Side-chain replacements in a minibinder against a PhzF family protein

The target was a PhzF family phenazine biosynthesis protein from an Acidobacteriota bacterium, possibly a single domain of it: MPFTILPLRGLEAMRRLNINHPKATEYLNTTGGKFFFSVCRETVDPNARLHARMLFYNGEDPATGSASGCAAAWMVQHGVAQPDERVMIEQGIEMKRPSRIFVRASRTNDRVVNVRVGGNVVEVLRGELFF

The starting design was an 80-residue minibinder: GIRIEFRVYKLLFESAPGYAIRLDADNQPEPVIVVVAGDYSDDELLAEARALAARLARGELRPRSDISLSSDNILTYRYN

Predicted starting complex, target first:
């Protein structure tokens, strides 16, 4: 799924973001239905490299792993992160559902490759089997 | 025989449901980790863990170098 990385100036612009506007919907339709992943380099958490938001017409996603992979590639392409540097993206803060998404991308022959995404997990089940 | 411990983890960095199933076999030096996308009941997750464990016991699963689970519960995997 292609995501359009929309860089904004800072946290003030991120807080004012409104993608439910009819003009934003019209733009998405003319670009083949891409979703915006809005980012800025000003962050709330000093350990984050980017602050991100993923808005839909009827809500917001607090953690978008696939879009964060696209953002990793974007960061390497634009020098915001070095190739093979693991960085953290903060998301969901404006909706009070903060998430930490760890990303990394490599570069080979001027192409961004080997995009990795990660984050926190929680154990929900365990068991044991004998064969 | 082979003793296989499994642990199932819910992913917290995707809003779409997903799980990681970690299998530790006493005859292998490294765990096998499988990521499954979807919203599953506990019974479905247990069934999948059992099926994966059987495959591991038959030598049909190998650890992947592009997925890891740290001791502080950070999962990392390659997006294709």
């Amino acid at each position: 799924m292609p995501f359009t990385i929309l860089p904004l100036r800072g946290l003030e612009a991120m807080r004012r973001l409104n993608i439910n506007h009819p003009k934003a919907t019209e733009y998405l339709n003319t670009t083949g239905g891409k979703f915006f992943f809005s980012v800025c380099r000003e962050t709330v958490d000093p350990n984050a490299r980017l602050h991100a938001r993923m808005l839909f017409y009827n809500g917001e996603d607090p953690a978008t792993g696939s879009a964060s992979g696209c953002a990793a590639a974007w960061m390497v392409q634009h020098g915001v992160a070095q190739p093979d540097e693991r960085v953290m993206i903060e998301q969901g803060i404006e909706m009070k559902r903060p998430s930490r998404i760890f990303v990394r991308a490599s570069r080979t022959n001027d192409r961004v490759v080997n995009v990795r995404v990660g984050g926190n997990v929680v154990e929900v089940l365990r068991g044991e089997l004998f064969f | 025989g082979i003793r296989i411990e499994f642990r199932v983890y819910k992913l917290l960095f995707e809003s779409a449901p997903g799980y990681a199933i970690r299998l530790d076999a006493d005859n292998q030096p490294e765990p096998v980790i499988v990521v499954v996308a979807g919203d599953y009941s506990d019974d479905e997750l247990l069934a999948e863990a059992r099926a994966l464990a059987a495959r591991l016991a038959r030598g049909e699963l190998r650890p992947r170098s592009d997925i890891s689970l740290s001791s502080d519960n950070i999962l990392t995997y390659r997006y294709n």

The site centred on the target's final stretch, Asn114 to Phe131, which was mostly strand. The binder's first and fifth strands paired with it, its helix covered target Leu125, Leu129 and Phe131, and a loop reached toward target Asp61 and Gly65. Nothing was measured in a lab; all structures and outcomes were computed.

The first round put lysine in place of the binder's Glu5, a first-strand residue that only grazed target Arg126, Gly127 and Glu128. Predicted binding stayed about level, so Glu5 remained. The lysine rested against target Glu128 but formed no salt bridge, which may be why the complementary charge added nothing.

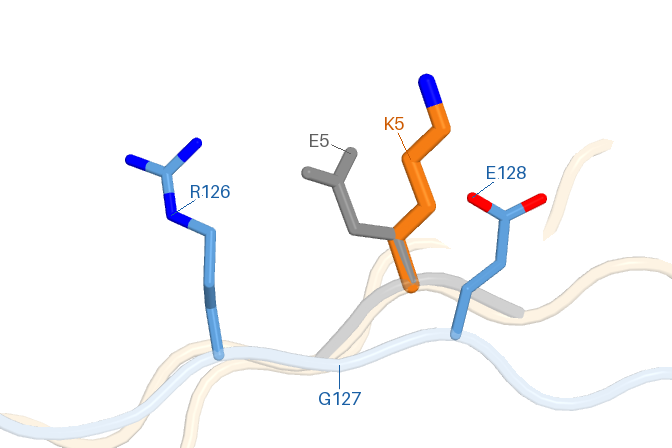
Lysine (orange) in place of binder Glu5 (gray), with target Arg126, Gly127 and Glu128 in blue. Each close-up shows one of several predicted models, with close polar atoms joined by dashes; the description keeps to bonds found in a majority of the models.

Next came valine in place of Ile74, which lay on the fifth strand against target Phe102, Gly119 and Asn120. The prediction hardly moved, and isoleucine stayed. Of those partners valine kept only Gly119, suggesting that the longer reach mattered little.

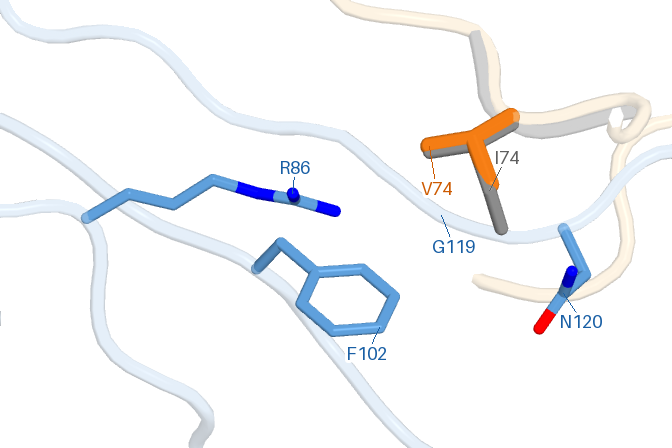
Valine in place of binder Ile74, with target Phe102, Gly119 and Asn120.

In the helix, methionine went in place of Leu45, which leaned on target Leu125. With no real predicted change, it was dropped. The more flexible methionine only brushed that leucine, so a snug fit here seemed dispensable.

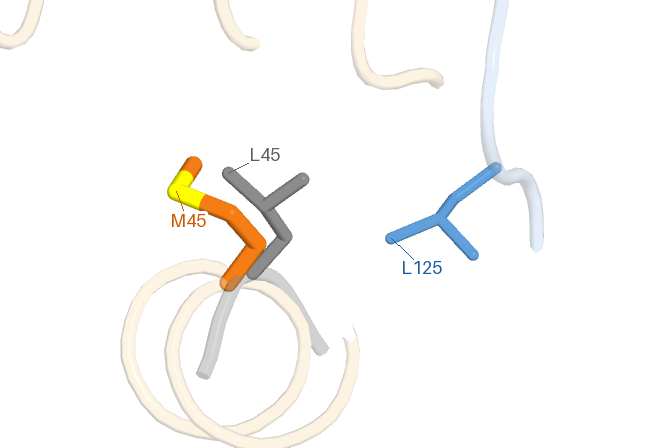
Methionine in place of binder Leu45, with target Leu125.

Round four tried histidine in place of Leu12, a loop residue that touched target Asn120, Val121 and Val122 and shared a backbone hydrogen bond with Asn120. The result was a predicted tie, leaving leucine in the design. Histidine preserved the bond and the Val122 contact, which were probably enough.

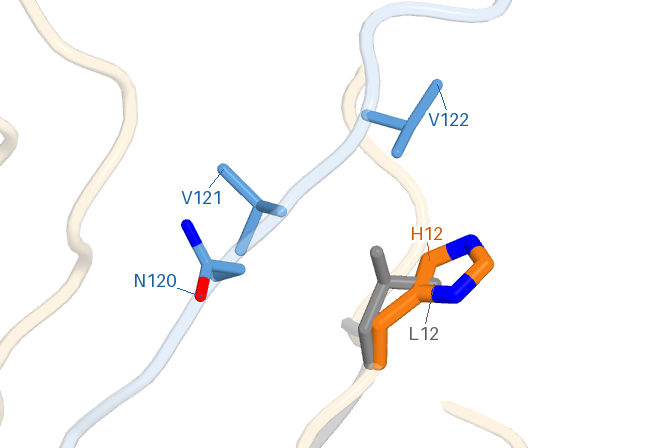
Histidine in place of binder Leu12, with target Asn120, Val121 and Val122.

Further along that loop, arginine went in place of Ala16, which had no consistent contact with the target. This brought a predicted gain and became the best design so far. Arginine found no lasting partner either, so the contacts did not explain the improvement.

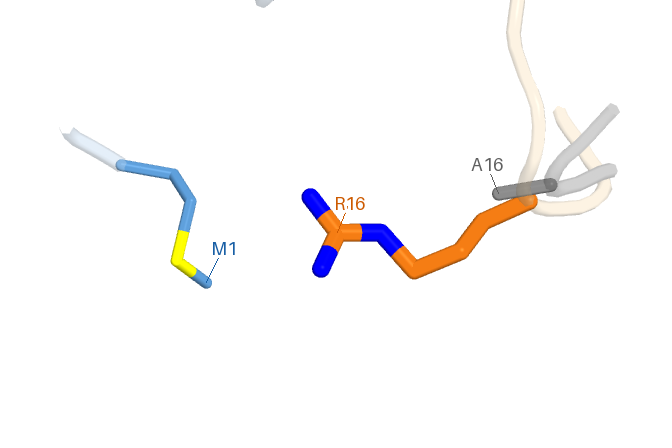
Arginine in place of binder Ala16, with target Met1.

With Arg16 carried forward, round six put glycine in place of Ala53, a helix residue resting on target Phe131. Predicted binding was essentially unchanged, and alanine stayed. Glycine only skimmed target Leu129 and Phe131, so the methyl group apparently contributed little.

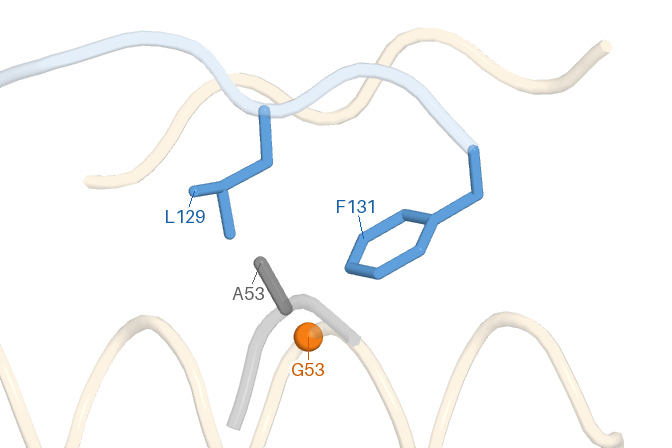
Glycine in place of binder Ala53, with target Leu129 and Phe131.

Alanine then went in place of Ser68, on the fourth strand and away from the target. A predicted loss followed, and serine was retained. Alanine was equally out of contact. The serine hydroxyl may have supported the binder's own fold, but the interface offered no explanation.

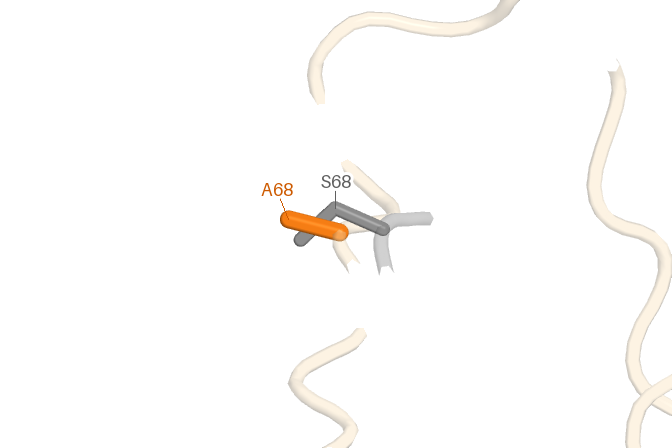
Alanine in place of binder Ser68, with no target residue near enough to show.

Round eight tried glutamine in place of Leu46, another helix residue lying against target Leu125. Neither gain nor loss was predicted, so leucine remained. Glutamine scarcely reached Leu125, while binder Glu5 picked up a salt bridge to target Arg126. Either the hydrophobic contact was minor or the new charge pair made up for it.

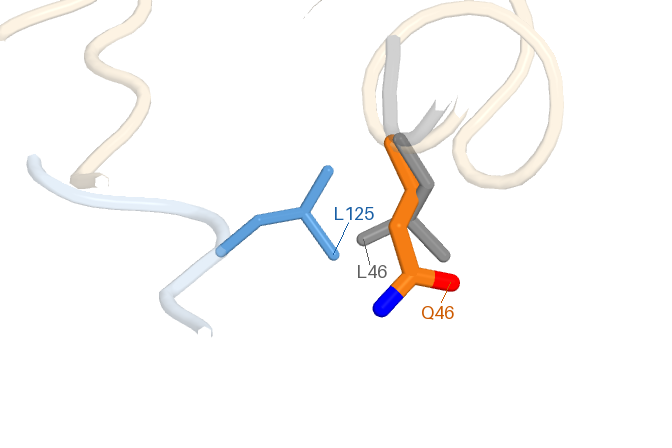
Glutamine in place of binder Leu46, with target Leu125.

On the fifth strand, tryptophan went in place of Tyr77, whose backbone was hydrogen-bonded to that of target Val117. This was a predicted loss and was discarded. The bond survived, but binder Phe13 lost its hold on target Gly65 and Val117, and binder Arg78 came close to the similarly charged target Arg116. The larger ring may have shifted its neighbours, outweighing a hydrogen bond gained between binder Ser15 and target Asp61.

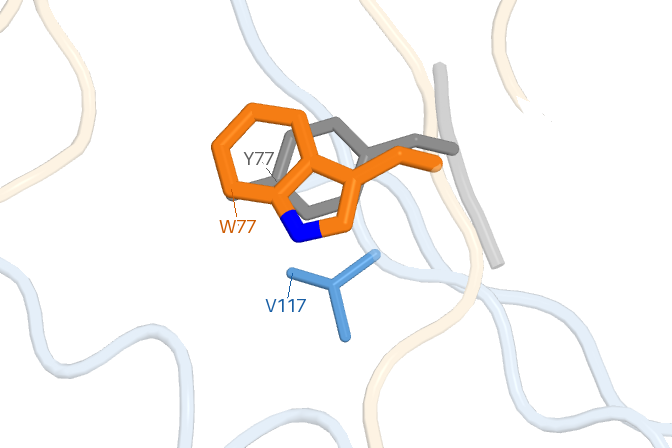
Tryptophan in place of binder Tyr77, with target Val117.

One position along, round ten put lysine in place of Arg78, which touched target Asn114. The two designs came out about even in the prediction, and arginine stayed. Lysine formed a hydrogen bond to the same asparagine, so one long, positive side chain seemed to serve as well as the other.

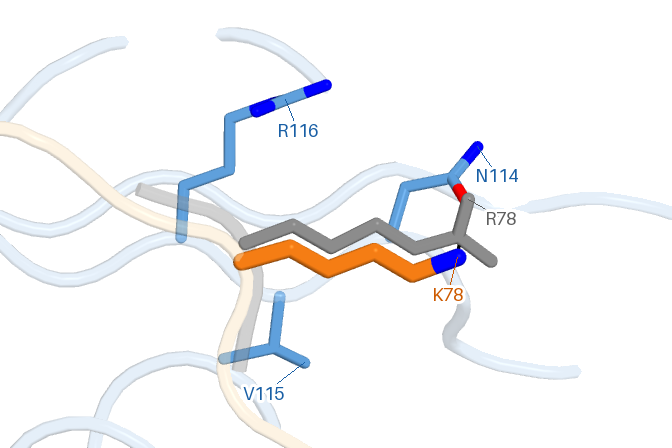
Lysine in place of binder Arg78, with target Asn114, Val115 and Arg116.

The next replacement was alanine in place of Ile4, a first-strand residue that paired with the backbone of target Leu129 and lay against Phe131. Predicted binding held steady, and isoleucine was kept. Alanine maintained both interactions. Binder Ile2 moved onto target Phe131 as binder Ala54 left it, one of several shifts suggesting that this region could resettle around a smaller side chain.

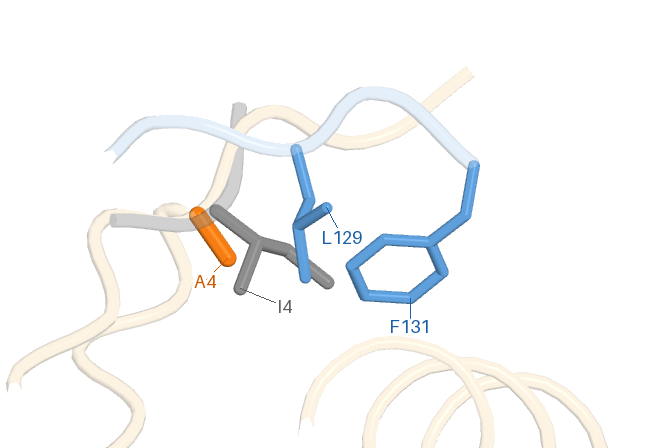
Alanine in place of binder Ile4, with target Leu129 and Phe131.

Round twelve put histidine in place of Asn73, a fifth-strand residue that rested on target Val121 and shared a backbone hydrogen bond with it. No clear change was predicted, so asparagine remained. Histidine kept only the hydrogen bond, probably the more important of the two interactions.

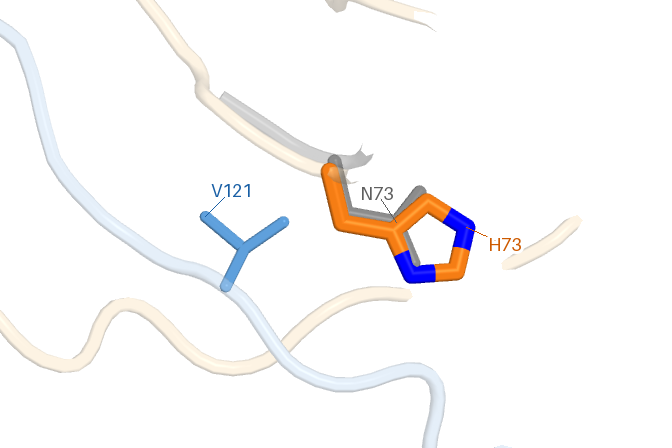
Histidine in place of binder Asn73, with target Val121.

Near the binder's N-terminus, valine went in place of Ile2, which paired with the backbone of target Phe131. It made little predicted difference and was not adopted. Valine made the same bond, as might be expected of another branched residue well suited to strands.

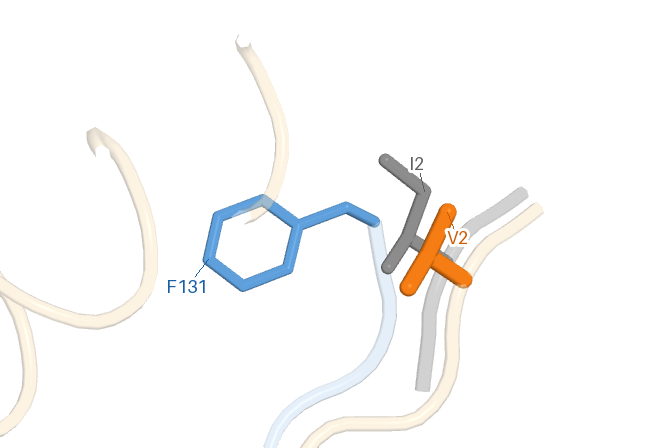
Valine in place of binder Ile2, with target Phe131.

Round fourteen returned to the fifth-strand partner of target Val121, with tryptophan in place of Asn73. The prediction showed a loss, and asparagine stayed. Tryptophan merely grazed target Gly119, Asn120 and Val121, and the backbone hydrogen bond was gone, although the binder's loop gained some contacts. Since histidine had kept that bond without penalty, the likely cost was a bulky ring disrupting the strand pairing.

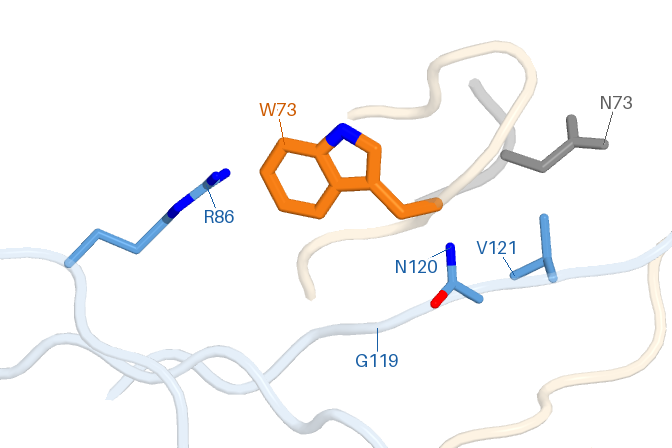
Tryptophan in place of binder Asn73, with target Arg86, Gly119, Asn120 and Val121.

Back in the helix, lysine went in place of Arg50, which lay across target Leu129. Predicted binding was much the same, and arginine was retained. Lysine covered Leu129 too, presumably because both side chains have a hydrocarbon stem. Binder Leu46 slipped off target Leu125 at no evident cost.

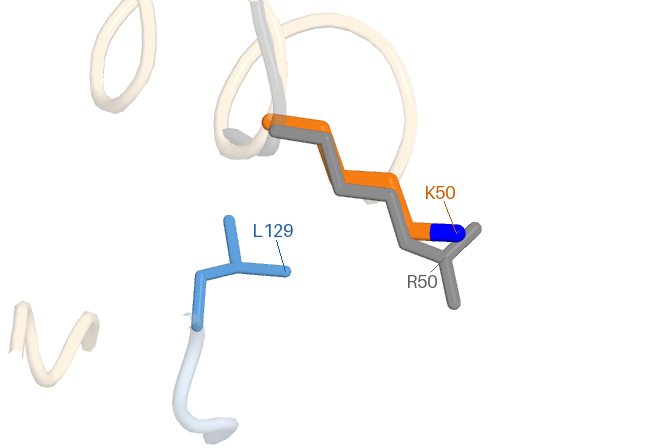
Lysine in place of binder Arg50, with target Leu129.

Round sixteen tried tryptophan in place of Phe13, a loop residue that sat on target Val117, Gly118 and Gly119 and had a backbone hydrogen bond to Gly65. After a predicted loss, phenylalanine was kept. Tryptophan still covered Gly118 and Gly119 but lost the other two partners, and binder Tyr79 lost a hydrogen bond to target Ser66. Glycines leave room for a ring to lie close to the backbone, but this space may have been too tight for the larger indole.

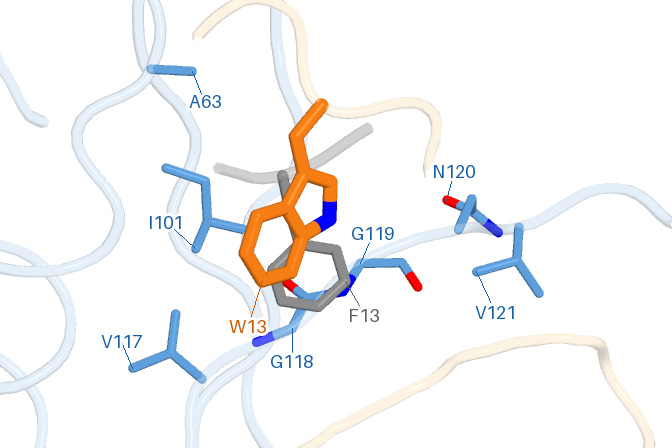
Tryptophan in place of binder Phe13, with target Ala63, Ile101 and Val117 through Val121.

Then came valine in place of Glu14, the next loop residue, which touched target Gly65. A predicted gain made this the best design so far. The valine backbone formed a hydrogen bond with target Arg97, as did that of binder Ser15, which also bonded to target Asp61 and settled against Pro62. In exchange, Ser15 gave up its backbone bond to target Ala63, and binder Phe13 let go of target Gly65 and Val117. The benefit probably came from a repositioned loop, perhaps helped by valine's restricted backbone or by removing a negative charge near target Asp61.

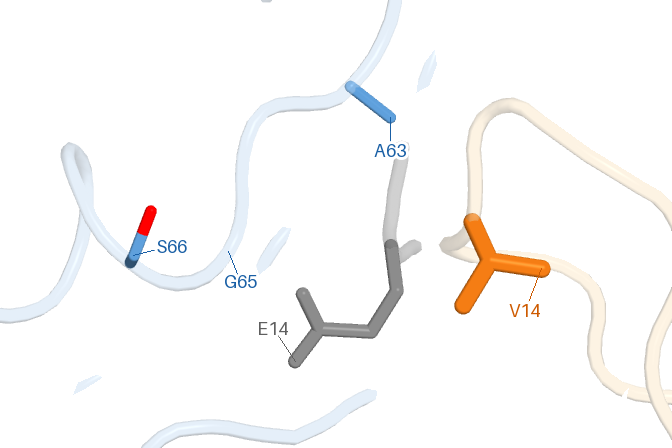
Valine in place of binder Glu14, with target Ala63, Gly65 and Ser66.

With Val14 and Arg16 carried forward, glutamine went in place of Ser15, the loop residue now engaging target Asp61, Pro62 and Arg97. The predicted loss was large, and serine stayed. Glutamine touched Asp61 without a hydrogen bond, neither it nor binder Val14 bonded to Arg97, and binder Leu11 came off target Val121. A short hydroxyl side chain apparently suited this spot, whereas the longer amide may have pushed the loop out of position.

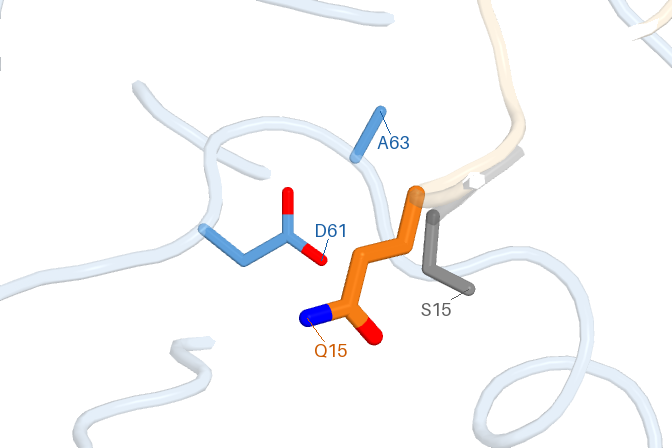
Glutamine in place of binder Ser15, with the earlier binder overlaid on the new pose beside target Asp61 and Ala63.

Round nineteen put valine in place of Tyr79, near the binder's C-terminus, which touched target Met1, Ser66 and Val117 and paired with the backbone of Val115. The prediction was about level, so tyrosine remained. Valine kept the backbone bond and nestled against target Val115 and Val117, and binder Arg78 touched target Asn114. These contacts may have compensated for the loop's bonds to target Arg97, which disappeared.

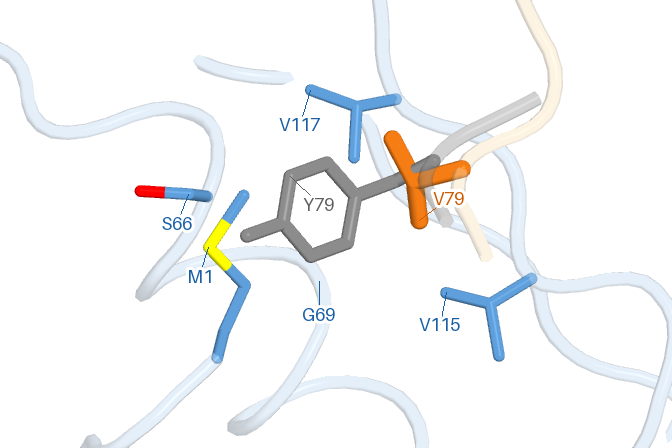
Valine in place of binder Tyr79, with target Met1, Ser66, Val115 and Val117.

The best design overall carried valine in place of Glu14 and arginine in place of Ala16. It showed a large predicted gain over the start, and its interface was modelled with confidence. Its sequence was: GIRIEFRVYKLLFVSRPGYAIRLDADNQPEPVIVVVAGDYSDDELLAEARALAARLARGELRPRSDISLSSDNILTYRYN

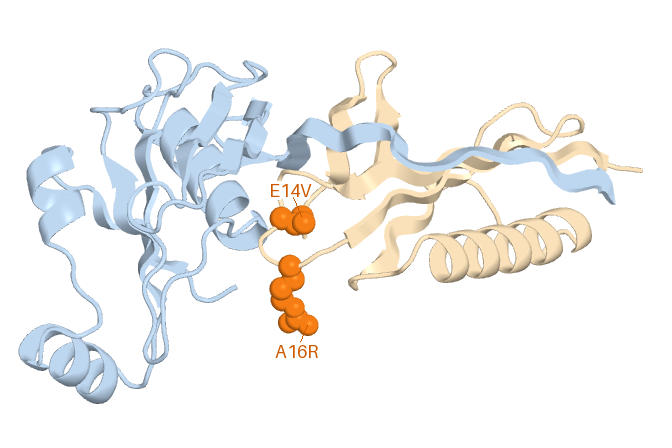
The final complex, with the target in pale blue, the binder in pale orange, and binder Val14 and Arg16 as orange spheres.

The predictions favored a binder that kept its backbone pairing with the target's final stretch. Binder positions 2, 4, 6, 8, 10 and 12 ran along target Phe131 to Asn120, and positions 73, 75, 77 and 79 along target Val121 to Val115. Where those bonds survived, smaller hydrophobic residues were tolerated at 2, 4 and 79, and histidine at 12 and 73. The helix covered target Leu125, Leu129 and Phe131 with mostly nonpolar contacts and accepted each single replacement tried.

Side-chain choice mattered most in the binder's loop, where the predictions favored phenylalanine at 13 over target Gly118 and Gly119, valine over glutamate at 14, and a small hydrogen-bonding serine at 15 facing target Asp61. They also preferred arginine at 16 and serine at 68 to alanine, for reasons the contacts did not reveal. They argued against tryptophan at 13, 73 or 77, and most strongly against lengthening Ser15 to glutamine.